What makes an antibody a better predicted binder of a Pseudoalteromonas plasmid stabilization protein?

The target is a plasmid stabilization protein from Pseudoalteromonas, and the chain used here may be only one domain of it. Proteins with this name usually belong to toxin-antitoxin systems, which help bacteria hold on to their plasmids.

Target sequence: MVKVLLTRKAKTDLESIECFIAEDNPARARSFCEEFLHRAVENLATFPCSHPLYNKEKNIRRFVYRDYNLYYQYDTSKDSVYILHILHASVFQNMLLRNKR

The site combines a strand near the start of the chain (Lys3 to Leu6), the helix after it (Arg8 to Glu18), part of a second helix (Glu34 to Val41) and a neighbouring strand around Tyr82 and Leu84. It is rich in positive charge, with Arg8, Lys9, Lys11 and Lys78, but it also has greasy patches at Leu5, Leu6, Leu14, Leu37 and Val41, and acids at Glu15, Glu18 and Glu34.

The binder is an antibody Fv. HC is its heavy chain and LC its light chain, and each is numbered straight along the sequence shown.

Starting sequence: VH: QVQLVQSGAEVKKPGASVKVSCKASGYTSTIYEMHWVRQAPGQGLEWMGETLPLNGQTTYNEKFKGKATMTRDTSTSTAYMELSSLRSEDTAVYYCTIEAFLFRYEVYWGQGTLVTVSS VL: DIVMTQTPLSLSVTPGQPASISCRSSQSVDDDDRFSDLEWYLQKPGQSPKLLIYKISNRASGVPDRFSGSGSGTDFTLKISRVEAEDVGVYYCFQEYIDRSTFGQGTKLEIK

Backbone model:
Amino acid sequence: MVKVLLTRKAKTDLESIECFIAEDNPARARSFCEEFLHRAVENLATFPCSHPLYNKEKNIRRFVYRDYNLYYQYDTSKDSVYILHILHASVFQNMLLRNKR
Amino acid sequence: QVQLVQSGAEVKKPGASVKVSCKASGYTSTIYEMHWVRQAPGQGLEWMGETLPLNGQTTYNEKFKGKATMTRDTSTSTAYMELSSLRSEDTAVYYCTIEAFLFRYEVYWGQGTLVTVSS
Amino acid sequence: DIVMTQTPLSLSVTPGQPASISCRSSQSVDDDDRFSDLEWYLQKPGQSPKLLIYKISNRASGVPDRFSGSGSGTDFTLKISRVEAEDVGVYYCFQEYIDRSTFGQGTKLEIK
Repeated sequence: MVKVLLTRKAKTDLESIECFIAEDNPARARSFCEEFLHRAVENLATFPCSHPLYNKEKNIRRFVYRDYNLYYQYDTSKDSVYILHILHASVFQNMLLRNKR
Repeated sequence: QVQLVQSGAEVKKPGASVKVSCKASGYTSTIYEMHWVRQAPGQGLEWMGETLPLNGQTTYNEKFKGKATMTRDTSTSTAYMELSSLRSEDTAVYYCTIEAFLFRYEVYWGQGTLVTVSS
Repeated sequence: DIVMTQTPLSLSVTPGQPASISCRSSQSVDDDDRFSDLEWYLQKPGQSPKLLIYKISNRASGVPDRFSGSGSGTDFTLKISRVEAEDVGVYYCFQEYIDRSTFGQGTKLEIK
């Protein structure tokens, strides 16, 4: 089916989320990250185009789970989803999506 | 603590197939990438492909598409790599390796499996 | 295809002296680490490879501080400030790109 790949940045984002939750509840940190990724991969592998465009120019969509936003691209030619960033909803992401010069 | 144990050495005739197993123990998450790497005798390392976390999808080096089949059984923490239509140039040590990225970035390697293809 | 070219392919070093290994990639490693990473591995004689450096310059757990990695774009370097007898083996650079990855040819390090 659709491949769902995590970028290096997305892996680092998950590690940061896990570390943050683990400060108060280490067992919940692992279970939350596993639940989140399971939910995201299952949904995006089936419905890669069902989530709103966050950045139309760069074709970046946003998947929401609880207080976290997952930003991804779907490449139709490769039938693949690339998970770019995973951030808490309170984090401003404007600079993540700006054109580099 | 984390160990990858691969199946034993194999001797095969040209045209046969072989299936190498790689069992992970000591890692408490199902969230990791499994890669396969080949090393022909006296040669360097060659990346063959990977199985992705969770859903078992694969990304192959183009050289090995149609030759290798990589699968993963998360219930037994075991990965498999099958080579078809073996030729003498498929003689090599085959490694499995895990890229683990929860908590901290770590890479673990299996001990390697020698596959010898000779008439 | 990504091609990783290592130089030198072989090097013989007196214990206590420095060593330097270069790796050049046909495809740039992005600074934002989104789609690619650059790693270094050591395969000691008779052993499986082991990670030395990830993300260009981060030492893996248990790697002595005499090992350092540097570089950007297409040019990368592994340095050993003082070579020891236990450093003998073959060193590989490795570029992980999200949907394809490539090892360099390897650099054999020997003790004089």

In the starting model, HC Glu33, HC Glu99 and LC Glu96 form salt bridges with the Arg8/Lys11 area, LC Asp37 pairs with Arg8, and LC Asp99 pairs with Lys78. HC Leu54 covers Leu37, His38 and Val41, while HC Phe101 and HC Leu102 pack along the first helix. Structures and outcomes alike are computed, not measured, so real binding may differ. Each round below is compared with the parent sequence, meaning the best design so far.

Round 1 makes two light-chain swaps, LC Asp37 to Ile in CDR-L1 and LC Asp99 to Leu in CDR-L3. The pair is a poorer predicted binder, so the parent sequence stays. Asp37 had a salt bridge with Arg8, and Ile hardly meets that residue. Asp99 had one with Lys78, while Leu packs on Leu5 instead. The likely cost is two negative charges removed from a positive surface, though the pair can't be split.

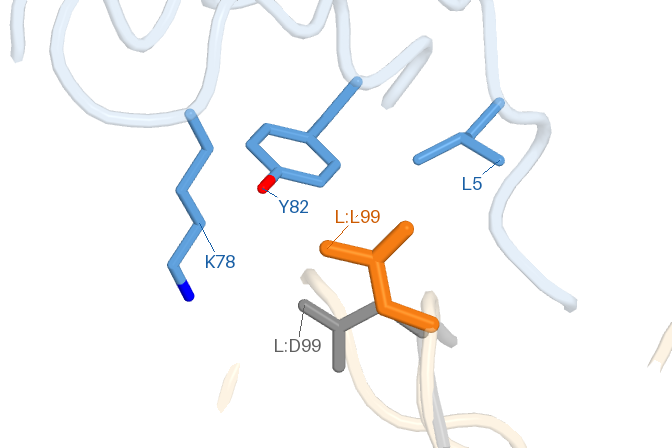
LC Asp99 to Leu, with the old side chain in gray, the new one in orange and target residues Leu5, Lys78 and Tyr82 in blue. The close-ups each come from a single predicted structure, whose polar contacts are dashed; only those that persist from model to model count as bonds in the text.

Round 2 swaps HC Leu54 to Phe in CDR-H2 and HC Glu99 to Gln in CDR-H3. The predicted change is close to nil, and neither swap is kept. Phe54 still packs on Leu37 and Val41, trading His38 for Leu6. Gln99 loses the salt bridges with Arg8 and Lys11. One greasy side chain standing in for another may explain the tolerance at 54; why losing the charge at 99 costs so little is not clear from the contacts.

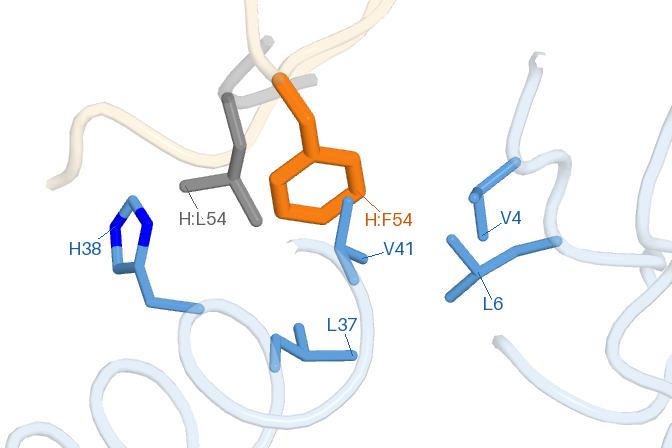
HC Leu54 to Phe, shown with target residues Val4, Leu6, Leu37, His38 and Val41.

Round 3 swaps HC Leu52 to Gln in CDR-H2 and HC Phe101 to Leu in CDR-H3. The modelled interaction gets weaker, and the parent sequence stays. Leu52 packed on Leu5, whereas Gln52 hydrogen-bonds to the backbone of Val4. Leu101 keeps Lys11 but gives up Leu6. HC Phe103 also loses its backbone hydrogen bond to Glu18. A polar side chain replacing a greasy one beside Leu5 is a plausible part of the loss, but the two swaps come together.

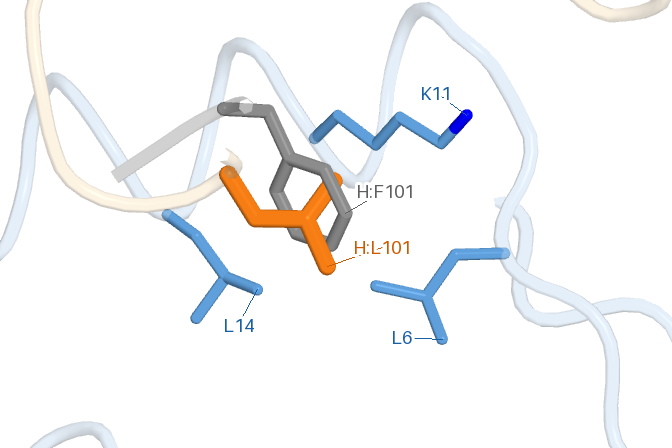
HC Phe101 to Leu, shown with target residues Leu6, Lys11 and Leu14.

Round 4 swaps HC Phe103 to Gly in CDR-H3 and LC Arg34 to Tyr in CDR-L1. This one ranks level with the parent sequence, which is retained. Phe103 packed on Glu18 and held it through a backbone hydrogen bond; Gly103 has no lasting contact. Tyr34 gains packing on Thr7 and Lys100 and a hydrogen bond with His85. The antibody also settles differently on the target, with HC Ser29 moving from Glu34 to Glu18. Gains and losses may simply cancel.

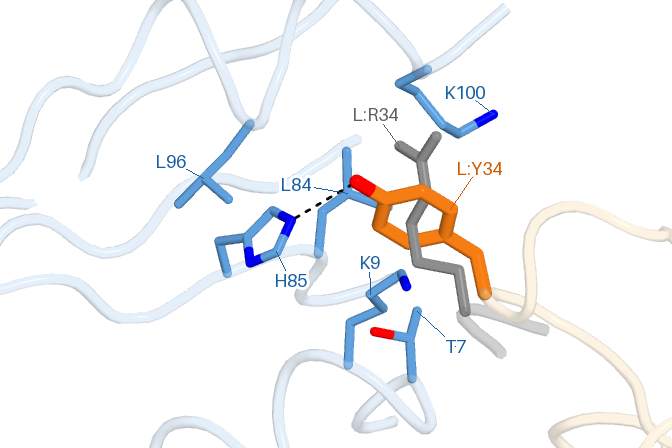
LC Arg34 to Tyr, shown with target residues Thr7, Lys9, Leu84, His85, Leu96 and Lys100.

Round 5 swaps HC Phe101 to Trp in CDR-H3 and LC Ile98 to Val in CDR-L3. The result is a predicted gain, and both swaps are carried forward. Trp101 keeps Leu6 and Lys11 and adds Leu14 and Glu15, while Val98 holds the same Leu5, Thr7 and Tyr82 contacts as Ile. The larger aromatic ring probably accounts for the wider reach, but that doesn't prove it accounts for the gain. Some polar contacts go, including the HC Glu99 salt bridge with Lys11.

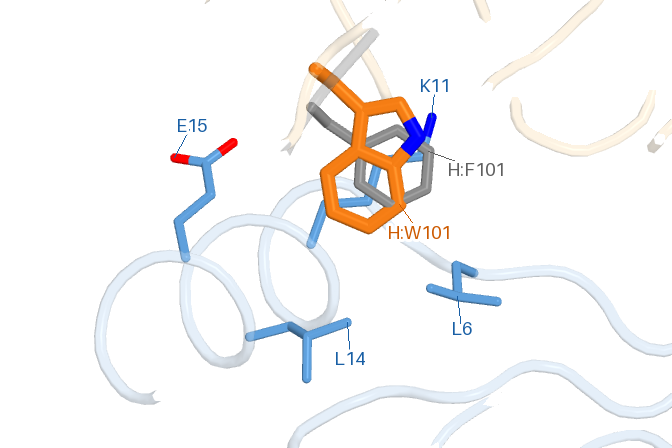
HC Phe101 to Trp, shown with target residues Leu6, Lys11, Leu14 and Glu15.

Round 6 makes two neighbouring swaps in CDR-L1, LC Arg34 to Tyr and LC Phe35 to Asn. The modelled interface neither improves nor deteriorates to any real degree, and the parent sequence stays. In the current model Arg34 sits near Lys78, a like charge, and Phe35 only grazes Arg8. Tyr34 packs on Thr7, Tyr82 and Leu84 and hydrogen-bonds with Gln73; Asn35 makes a backbone-to-backbone hydrogen bond with Arg8. These extra contacts bring no predicted benefit, and the model doesn't show why.

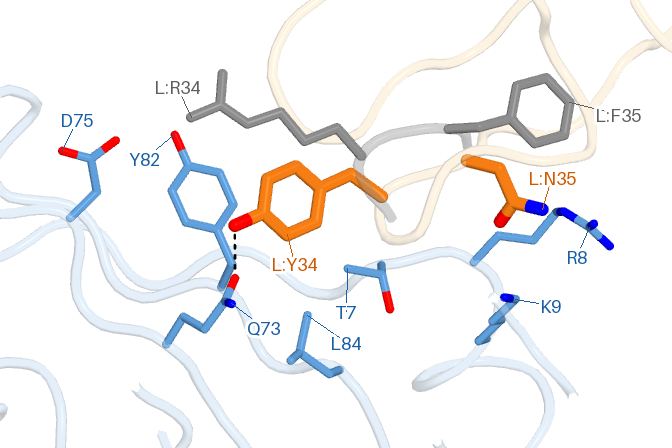
LC Arg34 to Tyr and LC Phe35 to Asn, shown with target residues Thr7, Arg8, Lys9, Gln73, Asp75, Tyr82 and Leu84.

Round 7 swaps HC Thr59 to Arg in CDR-H2 and LC Asp99 to Leu in CDR-L3. A large predicted loss follows, and the parent sequence stays. Thr59 lies at the edge, near Lys3 and Leu5, and Arg59 finds no firm contact there. Nearby, HC Thr58 loses its backbone hydrogen bond to Lys3 and HC Gln57 its hydrogen bond to the backbone of Val4. Leu99 again forfeits the salt bridge with Lys78. A likely problem is charge: one swap adds a positive group near Lys3, the other removes a negative one near Lys78.

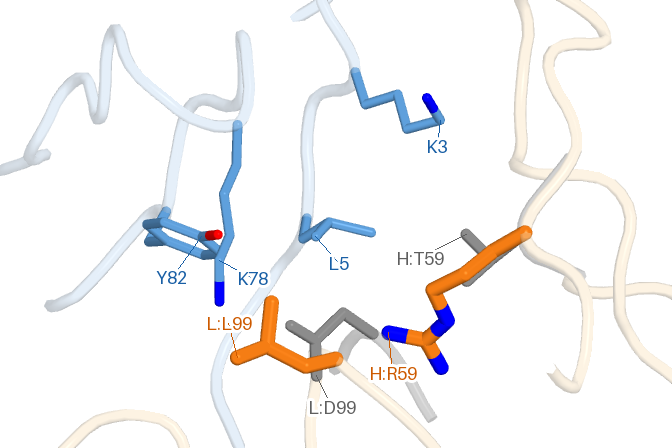
HC Thr59 to Arg and LC Asp99 to Leu, shown with target residues Lys3, Leu5, Lys78 and Tyr82.

Round 8 swaps HC Leu54 to Arg in CDR-H2 and LC Asp33 to Gly in CDR-L1. The pair ranks far worse, and neither swap is kept. Arg54 still packs on Leu37 and Val41 but loses His38. Gly33 cannot make the salt bridge that Asp33 has with Lys9. A charged group in a largely greasy pocket and a missing acid are both plausible causes, and this round can't separate them.

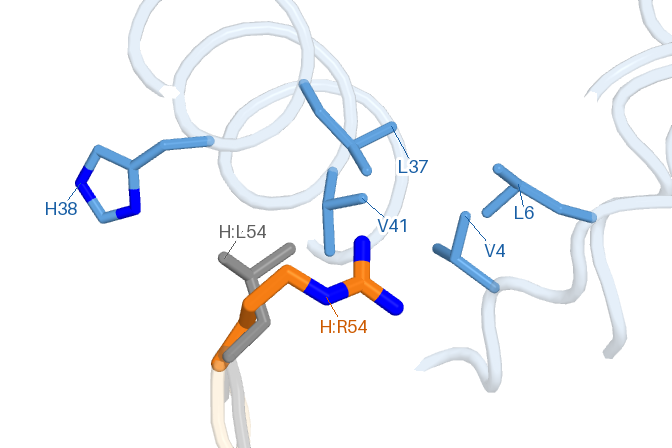
HC Leu54 to Arg, shown with target residues Val4, Leu6, Leu37, His38 and Val41.

Round 9 swaps HC Leu52 to Ile in CDR-H2 and HC Trp101 to Phe in CDR-H3. The modelled interface deteriorates, and the parent sequence stays. Ile52, like Leu52, makes only light contact around Val4. Phe101 keeps Leu6 and Lys11 but drops Leu14 and Glu15, and LC Lys55 loses its salt bridge with Glu15. HC Glu99 does regain Lys11. The lost Lys55 pairing may contribute, but the contacts are mixed and don't settle the cause.

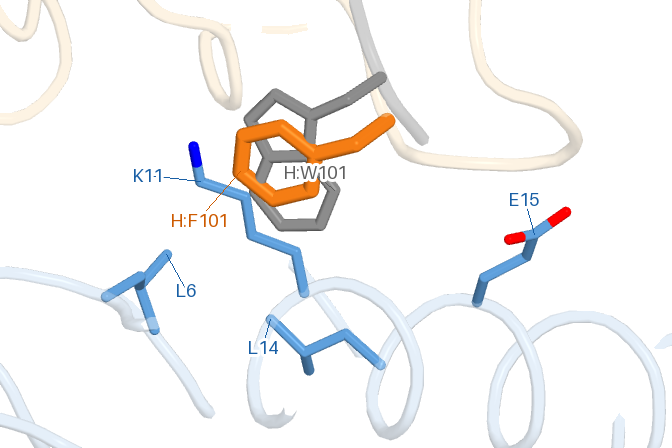
HC Trp101 to Phe, shown with target residues Leu6, Lys11, Leu14 and Glu15.

Round 10 makes two light-chain swaps, LC Arg34 to His in CDR-L1 and LC Asp99 to Gln in CDR-L3. It is a poorer predicted binder, and the parent sequence stays. His34 packs on Thr7 and Lys100 and makes a backbone-to-backbone hydrogen bond with Arg8. Gln99 packs on Leu5 and Tyr82 and hydrogen-bonds with Tyr82, yet the salt bridge with Lys78 is gone. Gln is polar but uncharged, so it probably can't replace Asp beside a lysine.

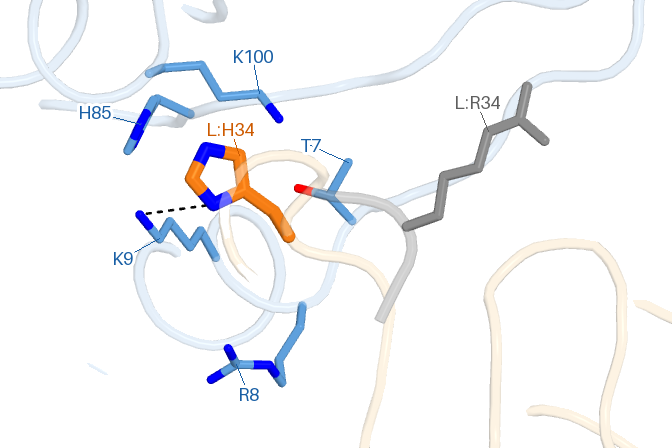
LC Arg34 to His, with the old binder laid onto the new pose and target residues Thr7, Arg8, Lys9, His85 and Lys100.

Round 11 swaps HC Leu102 to Asn in CDR-H3 and LC Val98 to Phe in CDR-L3. The modelled interaction gets much weaker, and the parent sequence stays. Leu102 packed on Leu14, Glu15 and Glu18; Asn102 only grazes Glu15. Phe98 keeps Tyr82 but loses Leu5 and Thr7, and the whole antibody shifts. Polar Asn is probably a poor substitute beside Leu14, while the bulk of Phe may not suit position 98. Their shares remain unknown.

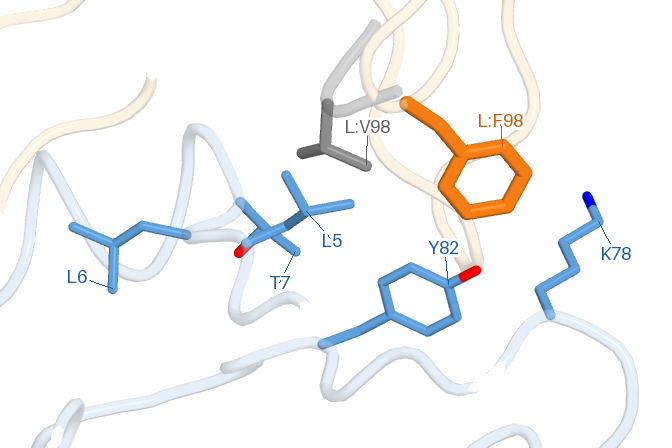
LC Val98 to Phe, shown with target residues Leu5, Leu6, Thr7, Lys78 and Tyr82.

Round 12 swaps HC Thr58 to Phe in CDR-H2 and HC Trp101 to Ser in CDR-H3. There is a predicted loss, and neither swap is kept. Thr58 made a backbone hydrogen bond to Lys3, which Phe58 no longer makes. Ser101 trades all of Trp101's packing for a hydrogen bond with Lys11. The binding pose moves too, and HC Ile31 loses Cys33 and Leu37. The small, polar Ser probably leaves the greasy part of the helix poorly covered.

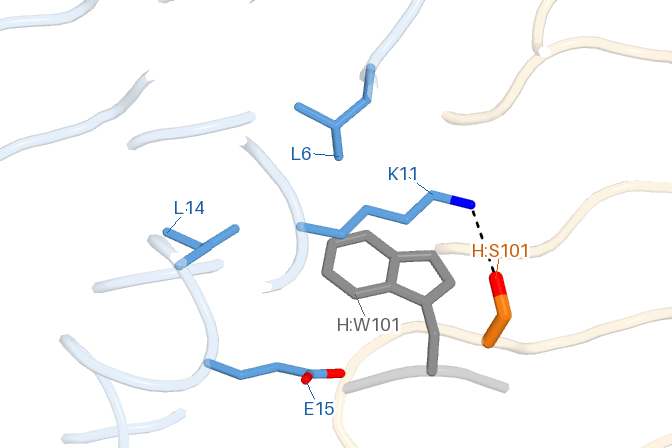
HC Trp101 to Ser, shown with target residues Leu6, Lys11, Leu14 and Glu15.

Round 13 swaps HC Glu33 to Tyr in CDR-H1 and LC Phe35 to Gly in CDR-L1. This pair is a better predicted binder, and both swaps are carried forward. Glu33 had a salt bridge with Lys11; Tyr33 instead hydrogen-bonds to the backbone of Val4. Phe35 was barely in contact with Arg8, so trimming it to Gly gives up little. Tyr, which can both pack and hydrogen-bond, may suit this spot better than an acid, though the credit can't be assigned to it alone.

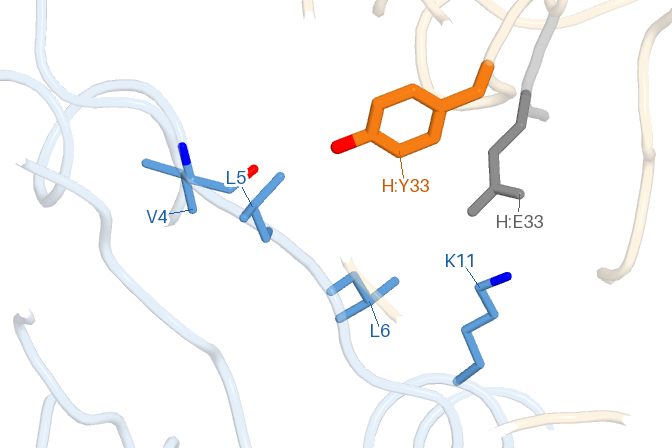
HC Glu33 to Tyr, shown with target residues Val4, Leu5, Leu6 and Lys11.

Round 14 makes two swaps in CDR-H1, HC Tyr27 to His and HC Ser29 to Gly. The prediction hardly moves, and the parent sequence stays. Tyr27 packed on Arg30, which His27 only grazes. Ser29 hydrogen-bonded with Glu34, which Gly29 cannot do through a side chain. HC Thr30 takes over, bonding to Glu34 through both its backbone and its side chain. That replacement probably explains why so little changes.

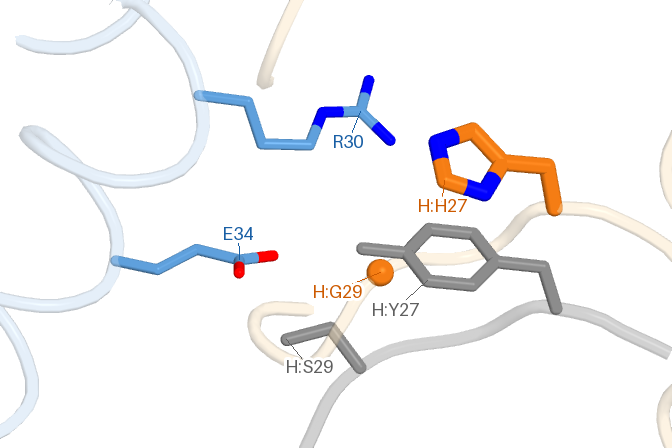
HC Tyr27 to His and HC Ser29 to Gly, shown with target residues Arg30 and Glu34.

Round 15 makes two light-chain swaps, LC Val29 to Tyr in CDR-L1 and LC Asp99 to Phe in CDR-L3. The pair ranks worse, and the parent sequence stays. Val29 is marginal, and Tyr29 finds nothing steady to hold. Asp99 had its salt bridge with Lys78 and a hydrogen bond with Tyr82; Phe99 packs on Leu5 and Tyr82 instead. LC Asp30 also loses a salt bridge with Arg8. Greasy packing again seems a weak exchange for a charge pair.

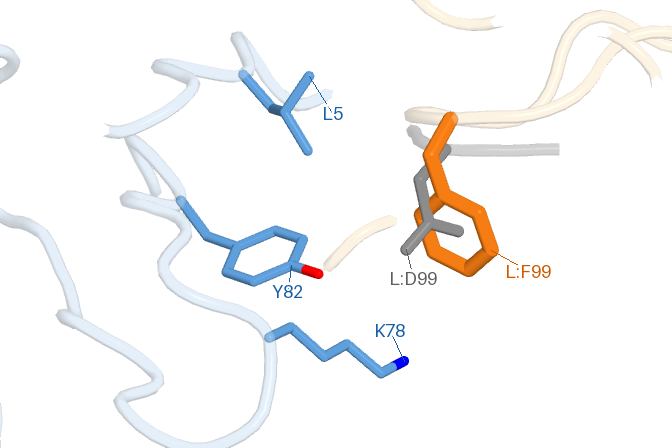
LC Asp99 to Phe, shown with target residues Leu5, Lys78 and Tyr82.

Round 16 makes two light-chain swaps, LC Ser28 to Arg in CDR-L1 and LC Lys55 to Arg in CDR-L2. No clear predicted difference results, and neither swap is kept. Position 28 has no steady target contact with either residue. Lys55 has a salt bridge with Glu15, and Arg55 keeps it. Exchanging one positive side chain for another probably leaves that pairing much as it was.

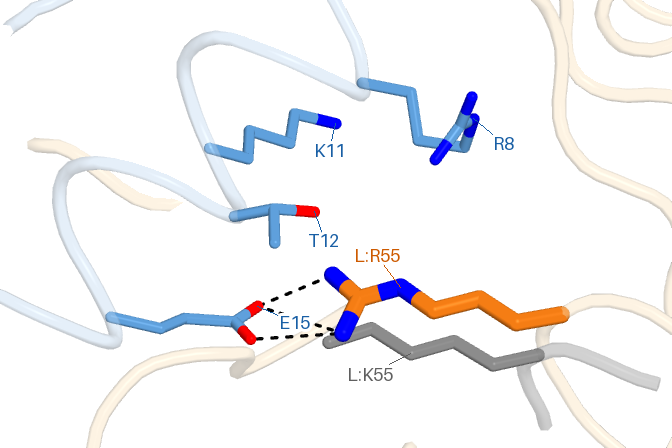
LC Lys55 to Arg, shown with target residues Arg8, Lys11, Thr12 and Glu15.

Round 17 makes two swaps in CDR-H3, HC Trp101 to Leu and HC Phe103 to Gly. The modelled interaction gets stronger, and both swaps are carried forward. Leu101 keeps only Lys11 from Trp101's contacts. Gly103 still makes the backbone hydrogen bond to Glu18, which needs no side chain. Elsewhere, HC Thr28 hydrogen-bonds with Arg30, HC Thr30 makes a backbone hydrogen bond to Glu34, and HC Tyr33 bonds to the backbone of Leu6. A less bulky loop may let CDR-H1 sit better, but the contacts don't prove it.

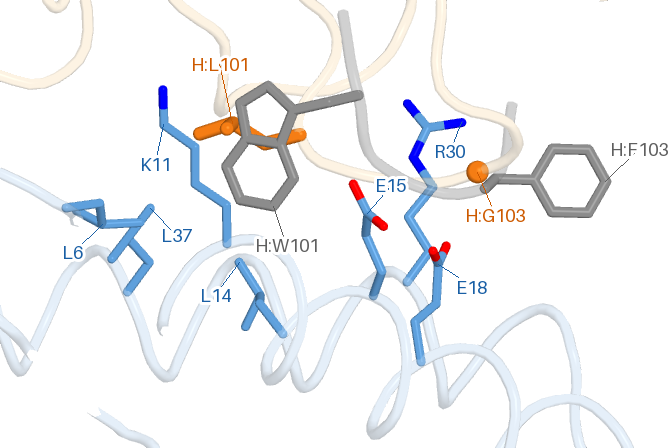
HC Trp101 to Leu and HC Phe103 to Gly, shown with target residues Leu6, Lys11, Leu14, Glu15, Glu18, Arg30 and Leu37.

The design from round 17 is the overall best, and by prediction it ranks far better than the start. It carries HC Tyr33, HC Leu101, HC Gly103, LC Gly35 and LC Val98.

Final sequence: VH: QVQLVQSGAEVKKPGASVKVSCKASGYTSTIYYMHWVRQAPGQGLEWMGETLPLNGQTTYNEKFKGKATMTRDTSTSTAYMELSSLRSEDTAVYYCTIEALLGRYEVYWGQGTLVTVSS VL: DIVMTQTPLSLSVTPGQPASISCRSSQSVDDDDRGSDLEWYLQKPGQSPKLLIYKISNRASGVPDRFSGSGSGTDFTLKISRVEAEDVGVYYCFQEYVDRSTFGQGTKLEIK

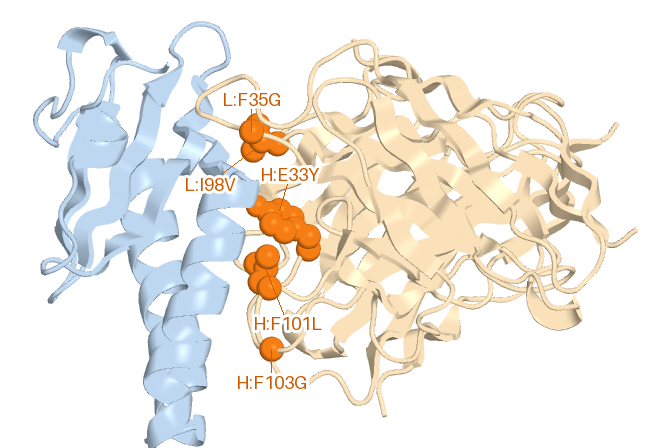
The whole final complex, with the target in pale blue, the binder in pale orange and the side chains that differ from the start as orange spheres.

So what does this target want from a binder? The predictions favor acids facing its positive patch. LC Asp99 is the clearest case: Leu, Gln and Phe there all sit in pairs that lose, although always beside a second swap. LC Asp37 by Arg8 looks worth keeping on thinner evidence. LC Glu96 reaches Arg8 and Lys11 and was never varied. HC Glu99 reaches the same two, but Gln there came out level, so its charge may matter less than it appears.

The greasy patches favor greasy partners. Keep Leu at HC 54 and HC 102, and a small greasy Val at LC 98. Phe at HC 54 seems tolerable, while Arg at 54, and Asn at 102 paired with Phe at LC 98, go with large predicted losses. HC Leu52 is best left alone, since pairs with Gln or Ile there both do worse.

HC 33 favors Tyr, which reaches the strand backbone. HC 101 depends on its surroundings: Leu appears in one losing pair and one winning pair, and Trp helped earlier, so size alone is no guide. HC 103 can be Gly, because its backbone does the work, and LC 35 needs no large side chain. Avoid adding positive charge near Lys3, and don't count on extra contacts at LC 34, where neither Tyr nor His brought a predicted gain.